# Side-chain replacements in a nanobody against a cyclophilin-like protein

The starting design was a nanobody (VHH) modelled against the cyclophilin-like domain-containing protein of *Intestinibaculum porci*. All structures and outcomes here were computed, and no affinity was measured. Numbering is sequential along each chain, not by an antibody scheme.

Target sequence: MKAIIAGKEISISLYQTATAENLMRVLPTGLDFHAFAHEYRAMGRHALNVAHVPMTSKLAKNSLYYDDRLEALCLMKDDVDITPEKRTCLARLSAEDVASLDGLEQFYVYLDNDEE

Starting nanobody: QVQLVESGGGLVQAGGSLRLSCAASGFTSDLLGEHWYRQAPGKEREWVAAIRVSDGRTHYADSVKGRFTISRDNAKNTVYLQMNSLKPEDTAVYYCNVLALTPSNRIEQYWGQGTQVTVSA

Folding the sequences together gives this model.
Amino acid sequence: MKAIIAGKEISISLYQTATAENLMRVLPTGLDFHAFAHEYRAMGRHALNVAHVPMTSKLAKNSLYYDDRLEALCLMKDDVDITPEKRTCLARLSAEDVASLDGLEQFYVYLDNDEE
Amino acid sequence: QVQLVESGGGLVQAGGSLRLSCAASGFTSDLLGEHWYRQAPGKEREWVAAIRVSDGRTHYADSVKGRFTISRDNAKNTVYLQMNSLKPEDTAVYYCNVLALTPSNRIEQYWGQGTQVTVSA
Repeated sequence: MKAIIAGKEISISLYQTATAENLMRVLPTGLDFHAFAHEYRAMGRHALNVAHVPMTSKLAKNSLYYDDRLEALCLMKDDVDITPEKRTCLARLSAEDVASLDGLEQFYVYLDNDEE
Repeated sequence: QVQLVESGGGLVQAGGSLRLSCAASGFTSDLLGEHWYRQAPGKEREWVAAIRVSDGRTHYADSVKGRFTISRDNAKNTVYLQMNSLKPEDTAVYYCNVLALTPSNRIEQYWGQGTQVTVSA
């Protein structure tokens, strides 16, 4: 999967989970990300299935999660423990790619399949 | 010095049309894309439309799809938002937003001052 932020491409290798496959099936899609204290968050346009996928409360910096309660994609800026809440990890991004977003408060992201 | 100059806002009756413009100047970095956002009183700013500079691909929020069209004049570094079939709920300050890639591989964003759009019933 690639994330396109106004023409800059960030490559994202999704894990092979049911939730990640659900995301792949709704591509291409555009999402409006907002910066929060510890994450970038975008409300999804489609609810994704989290049945039988690994769930964790200990979120890793630079990792992309799906939060089924918020119906949101969450890109972590920091390591965070959200107990008792849980999310499923979709991918890990490079520190360089996440650092390229530093200072953005709100940004649109176009998510697409890899080149055809 | 980077400048974004928005224009074209105003008062219009429901069902009417407006065309917003955002002229960008002073950029020395590669422009990546241009967006329109809007903020109604007492609400969070929301994304409206996006255009990618490299290939002209466009995207729209569901609330404006089929009514609004974003376009770009590459020669003038100007982005437009054609707003048709306007509704009172479209009343907001509309902001131009430009993303550019710095030489240090960081994305910078620039906001316009906003232009008021008021749609009367």

The nanobody's framework residues Y37, R45 and W47, with H35 of CDR1 and A50 and H59 of CDR2, lay against target strand residues D32, Q106, Y108 and Y110. Binder L32 and R52 met the target's A6–G7 loop, while CDR3 reached target K8, S100 and L104. Each round was built on and compared with the reference, the best design up to that point.

## Round 1: R52→F

The modelled interface improved. In CDR2, R52 had packed on target I4 and G7; F52 kept both and added A6. An uncharged ring plausibly suited this nonpolar patch better than arginine. Binder W111 gained a hydrogen bond to target E105, although binder H35 and A50 left Y108 and R57 lost its salt bridge to D112. F52 was carried forward.

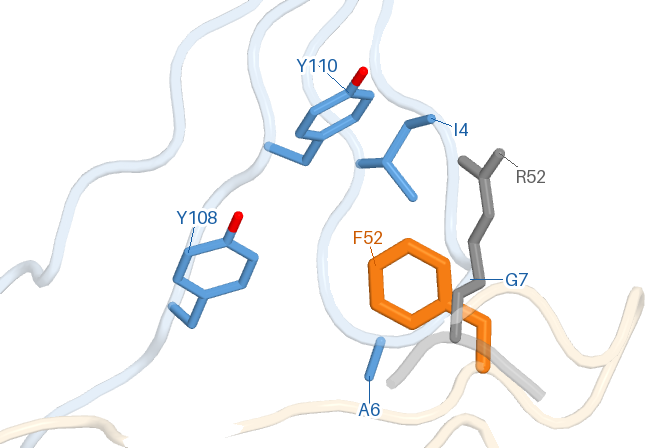
R52→F near target I4, A6 and G7, with the old side chain gray, the new one orange and target residues blue. Here and below, any dashes link polar atoms that lie close in one sampled model; the description keeps to bonds found in a majority of the models.

## Round 2: G33→K + R57→L

This pair ranked far worse and could not be placed confidently on the target. G33 in CDR1 had only grazed target A6, as R57 in CDR2 had Y110. A long, charged lysine may have been hard to fit where glycine sat, but the two effects could not be separated.

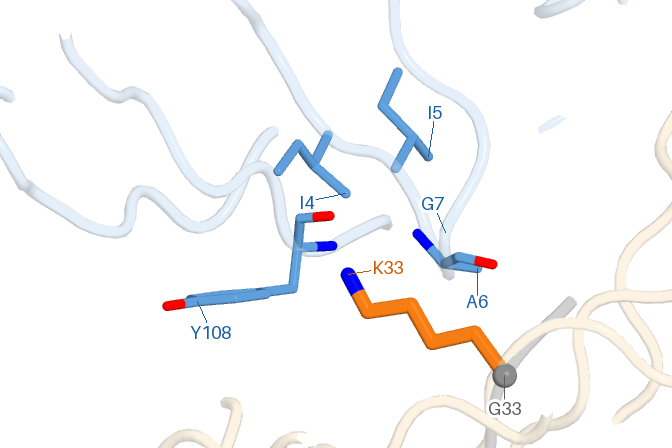
G33→K laid onto the earlier design's pose, near target I5, A6 and G7.

## Round 3: F52→L + R106→F

The calculation strongly disfavored these replacements and gave no reliable pose. F52 had covered target I4, A6 and G7, while R106 in CDR3 had formed a salt bridge with target D102 and a hydrogen bond to its backbone. Phenylalanine could supply neither bond, though that loss was not established as the cause.

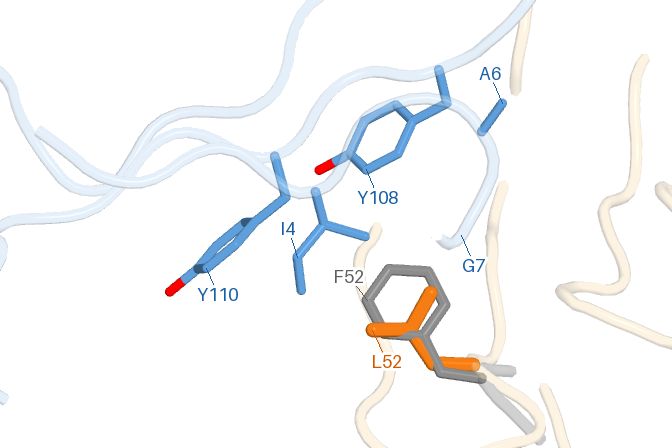
F52→L near target I4, A6 and G7.

## Round 4: L31→M + G33→T

Together, these CDR1 replacements were predicted to improve binding. L31 had lacked a steady contact, whereas flexible M31 packed on target G7. T33 turned glycine's marginal touch into a hydrogen bond with the A6 backbone, an interaction suited to a short polar side chain.

Binder H35 regained target Y108 and Y37 engaged D32, while L32 and F52 lost packing on A6 and W47 lost its backbone bond to D32. Both replacements entered the reference.

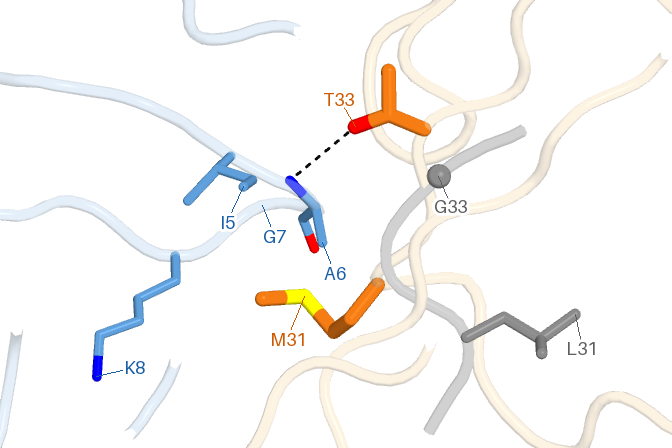
L31→M + G33→T beside target A6 and G7.

## Round 5: M31→F + L99→S

The modelled interface deteriorated sharply. F31 lost methionine's contact with target G7. In CDR3, L99 had packed on target I5 and F107, but S99 reached only A6, so the small polar serine probably left a hydrophobic patch poorly covered. The bonds from binder T33 to A6 and Y37 to D32 also disappeared.

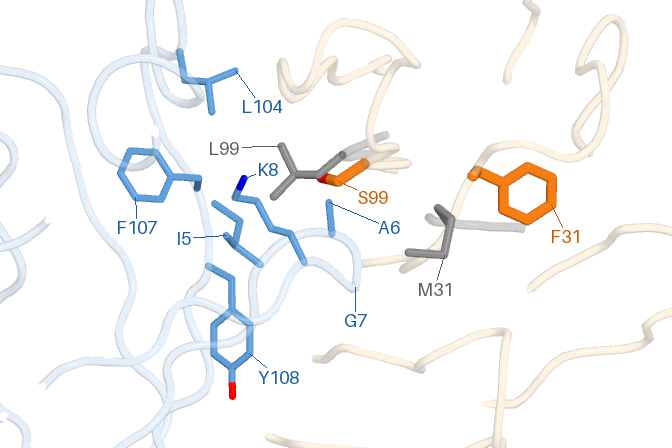
M31→F + L99→S among target I5, A6, G7 and F107.

## Round 6: R106→L + I107→V

This CDR3 variant ranked far below the reference, with no dependable pose. R106 had only brushed target S100 and D102 in this comparison. I107 had packed on target I5 and L104 and bonded backbone to backbone with S100. Valine, one carbon shorter, may have filled that space less well, but it was not tested alone.

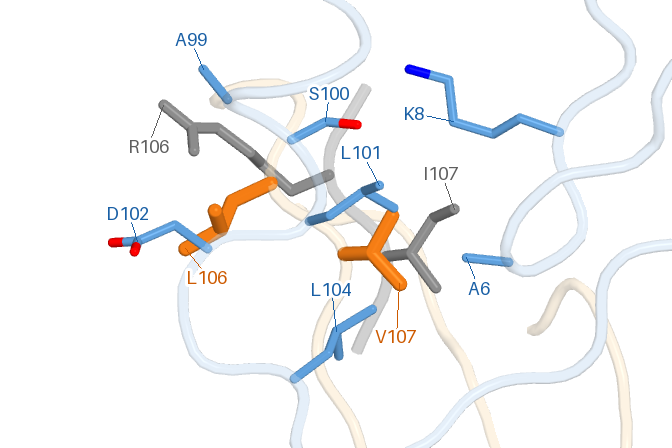
R106→L + I107→V near target S100, D102 and L104.

## Round 7: T33→M + H59→V

The prediction was for much weaker binding, and the binder's position became uncertain. Methionine lacked the hydroxyl with which T33 could bond to the target A6 backbone. In CDR2, valine removed the H59 ring that had packed on target Y108 and Y110. Either loss could have mattered.

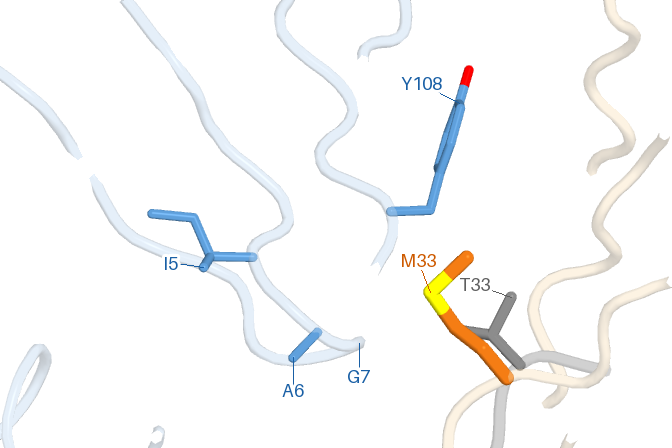
T33→M near target I5, A6 and G7.

## Round 8: T33→L + L99→V

These replacements were heavily disfavored, again without a trustworthy pose. Leucine put nonpolar bulk where T33 had bonded to target A6, and valine shortened the side chain that had reached target I5 and F107. Hydrophobic character alone was apparently not enough at this pair of positions.

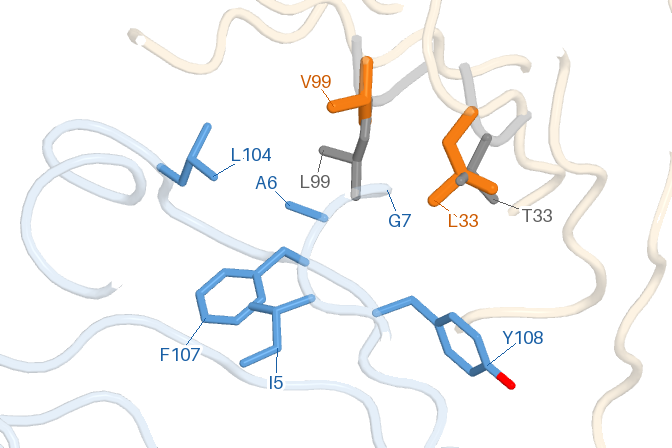
T33→L + L99→V near target I5, A6 and F107.

## Round 9: H59→M + R106→V

The design ranked much worse. H59 had packed on both target Y108 and Y110, whereas M59 kept only Y110, and binder A50 also left Y108. V106 grazed target S100 but no longer D102. Thinner coverage of Y108 may have outweighed new packing of binder L99 on A6 and the loss of a like-charge approach between binder K65 and target R45.

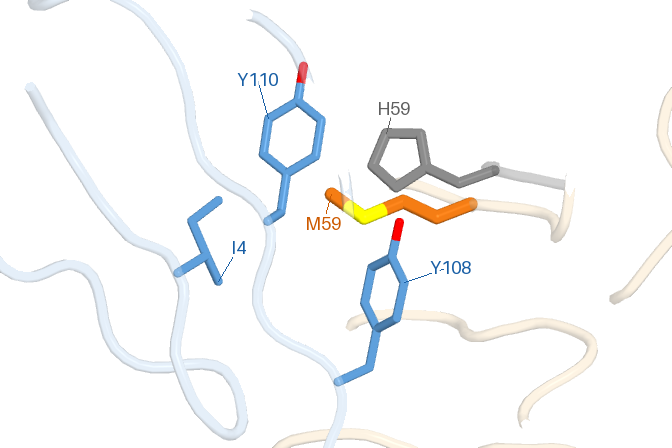
H59→M beside target Y108 and Y110.

## Round 10: L32→R + R57→K

The calculation favored this pair. In CDR1, L32 had made only glancing contact with target A6, while R32 formed a backbone-to-backbone hydrogen bond with it. This suggested a shift in the loop's position more than a role for the new charge. K57 gave up arginine's faint contacts with target I4 and Y110. Both replacements were kept.

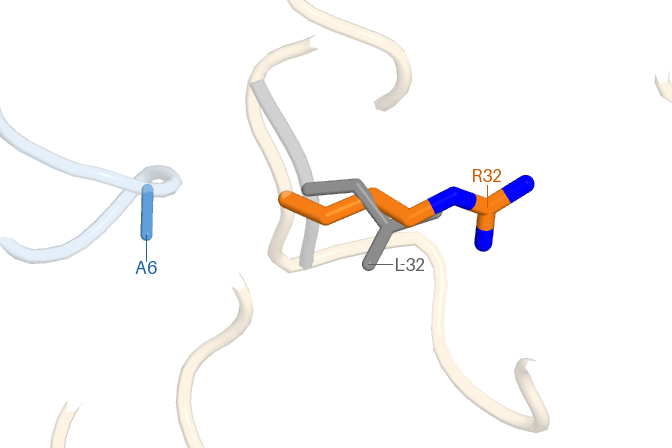
L32→R next to target A6.

## Round 11: T33→S + R106→I

This variant ranked better and became the reference. S33 only skimmed target A6, losing threonine's hydrogen bond. R106 had been salt-bridged to target D102 and bonded to its backbone in this comparison, whereas I106 lightly touched helix residues A99 and S100. Binder L99 gained packing on A6. The contacts did not readily explain the gain, but they showed that the lost polar bonds were dispensable here.

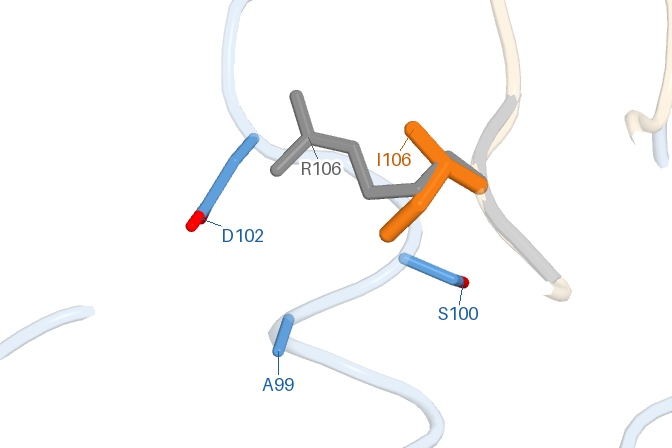
R106→I near target A99, S100 and D102.

## Round 12: A50→G + F52→L

The ranking was essentially unchanged, so the reference stayed. In CDR2, A50 had packed on target Y108, and glycine made no steady contact. F52, by now resting on target I4 and Y108, gave way to a leucine that packed on G7. The ring was therefore not indispensable, at least alongside G50.

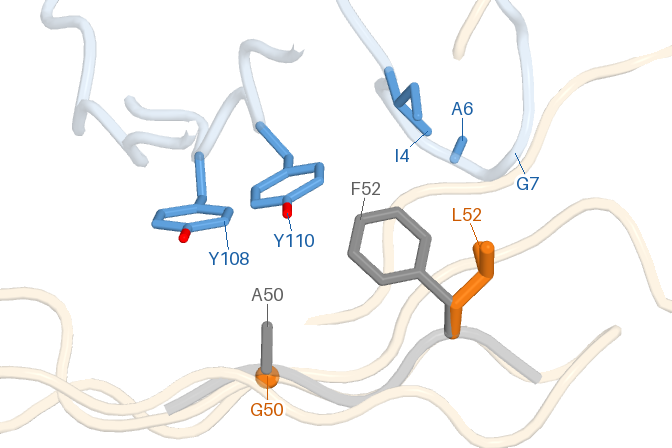
A50→G + F52→L near target I4, G7 and Y108.

## Round 13: H59→I + Q109→Y

These replacements were predicted to impair binding severely, and no convincing pose emerged. Isoleucine removed the H59 ring from target Y108 and Y110. In CDR3, Q109 had packed on target L104 and hydrogen-bonded to the backbone of E105 and Q106, an arrangement that a bulky tyrosine would probably struggle to reproduce.

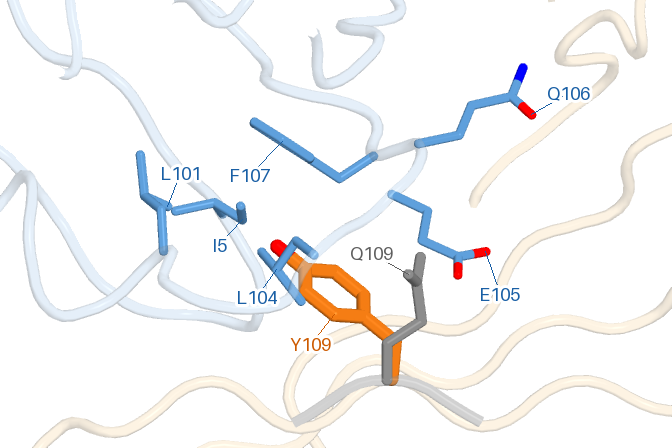
Q109→Y laid onto the earlier design's pose, near target L104, E105 and Q106.

## Round 14: S33→P + F52→L

The modelled interface deteriorated greatly. P33 lost serine's light touch on target A6, and L52 packed on Y110 instead of I4 and Y108. Binder M31 left G7, R32 lost its backbone bond to A6, and H59 left Y108. Since L52 had been tolerated with G50, distortion of CDR1 by the rigid proline was a plausible, though unproven, cause.

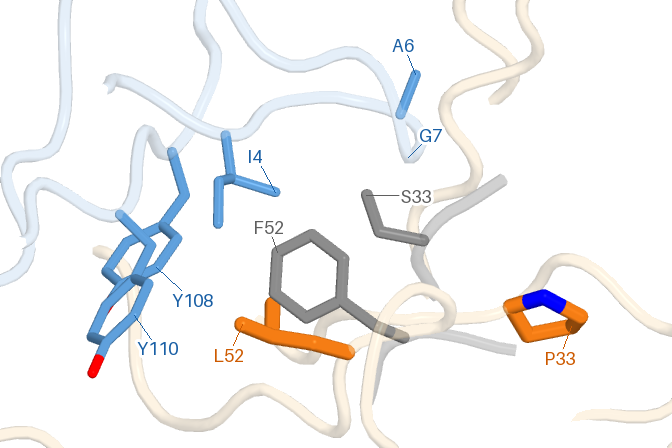
S33→P + F52→L near target I4, A6, Y108 and Y110.

## Round 15: F52→Y + I107→M

This pair ranked worse. Y52 kept target I4 but lost Y108. M107 retained isoleucine's contacts with target I5, S100 and L104 and added A6, K8 and L101. However, binder M31 left G7, R32 traded its backbone bond to A6 for packing, and Y37 lost its bond to D32. The longer methionine or the added hydroxyl may have shifted the binder.

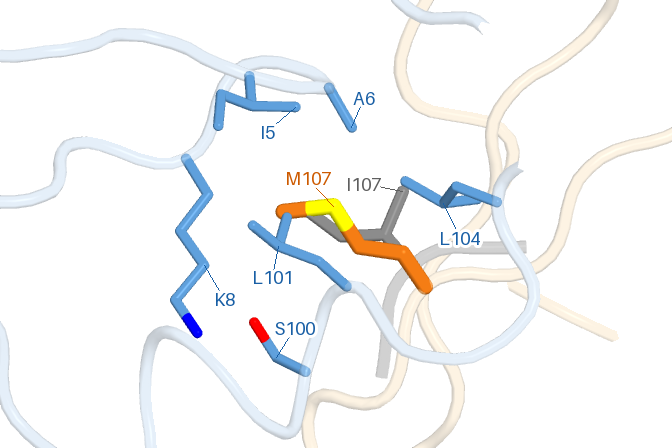
I107→M among target I5, A6, K8, S100, L101 and L104.

## Round 16: F52→I + I107→L

The calculation disfavored this variant by a wide margin. I52 packed on target G7 in place of I4 and Y108. L107 held S100 and L104 but lost I5, suggesting that the position of the side-chain branch mattered. Binder R32 and S33 formed new contacts with A6, but the R32 backbone bond was lost, as was packing of M31 on G7 and H35 on Y108.

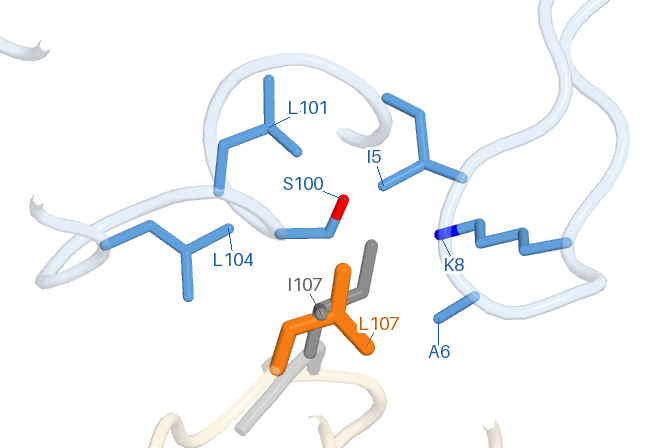
I107→L near target I5, S100 and L104.

## The resulting design

The best design overall came from round 11 and carried L31→M + L32→R + G33→S + R52→F + R57→K + R106→I. It ranked far better than the start, and its interface was predicted with confidence.

Final nanobody: QVQLVESGGGLVQAGGSLRLSCAASGFTSDMRSEHWYRQAPGKEREWVAAIFVSDGKTHYADSVKGRFTISRDNAKNTVYLQMNSLKPEDTAVYYCNVLALTPSNIIEQYWGQGTQVTVSA

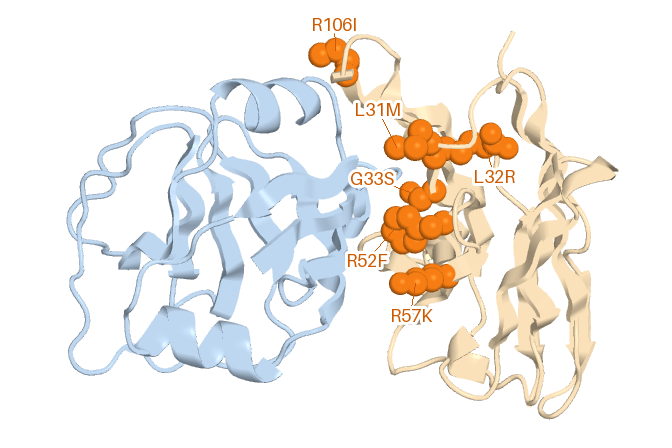
The whole final complex, with the target pale blue, the binder pale orange and side chains that differ from the start as orange spheres.

## What the target wants from a binder

The predictions favored broad coverage of target Y108 by binder H35, W47, A50, F52 and H59, with H59 also reaching Y110. Phenylalanine outranked arginine at position 52, the only replacement tested alone. Every variant that replaced H59 with a nonaromatic residue ranked far worse.

Around target I5, L104 and F107, the favored binder side chains were hydrophobic and specific in shape: leucine at 99 and isoleucine at 107. Hydrogen bonds ran from the binder's I107 backbone to target S100, from Q109 to the E105 and Q106 backbone, and from Y37 to D32 and the Y108 backbone. Binder R45 bonded to target Q106, N105 bonded to K8 and E96, and D62 formed a salt bridge with target R45. Of these polar side chains, only Q109 was varied.

At the target's A6–G7 loop, the calculations favored binder M31, a backbone bond from R32, and a small serine or threonine at 33. Salt bridges from binder positions 57 and 106 were unnecessary, although isoleucine was the only replacement at 106 to appear in an improved design.

The predictions argued against long side chains or proline at 33, shortening L99, and replacing H59, I107 or Q109. Each of these changes came paired with another, so the cautions apply most firmly to the combinations tried.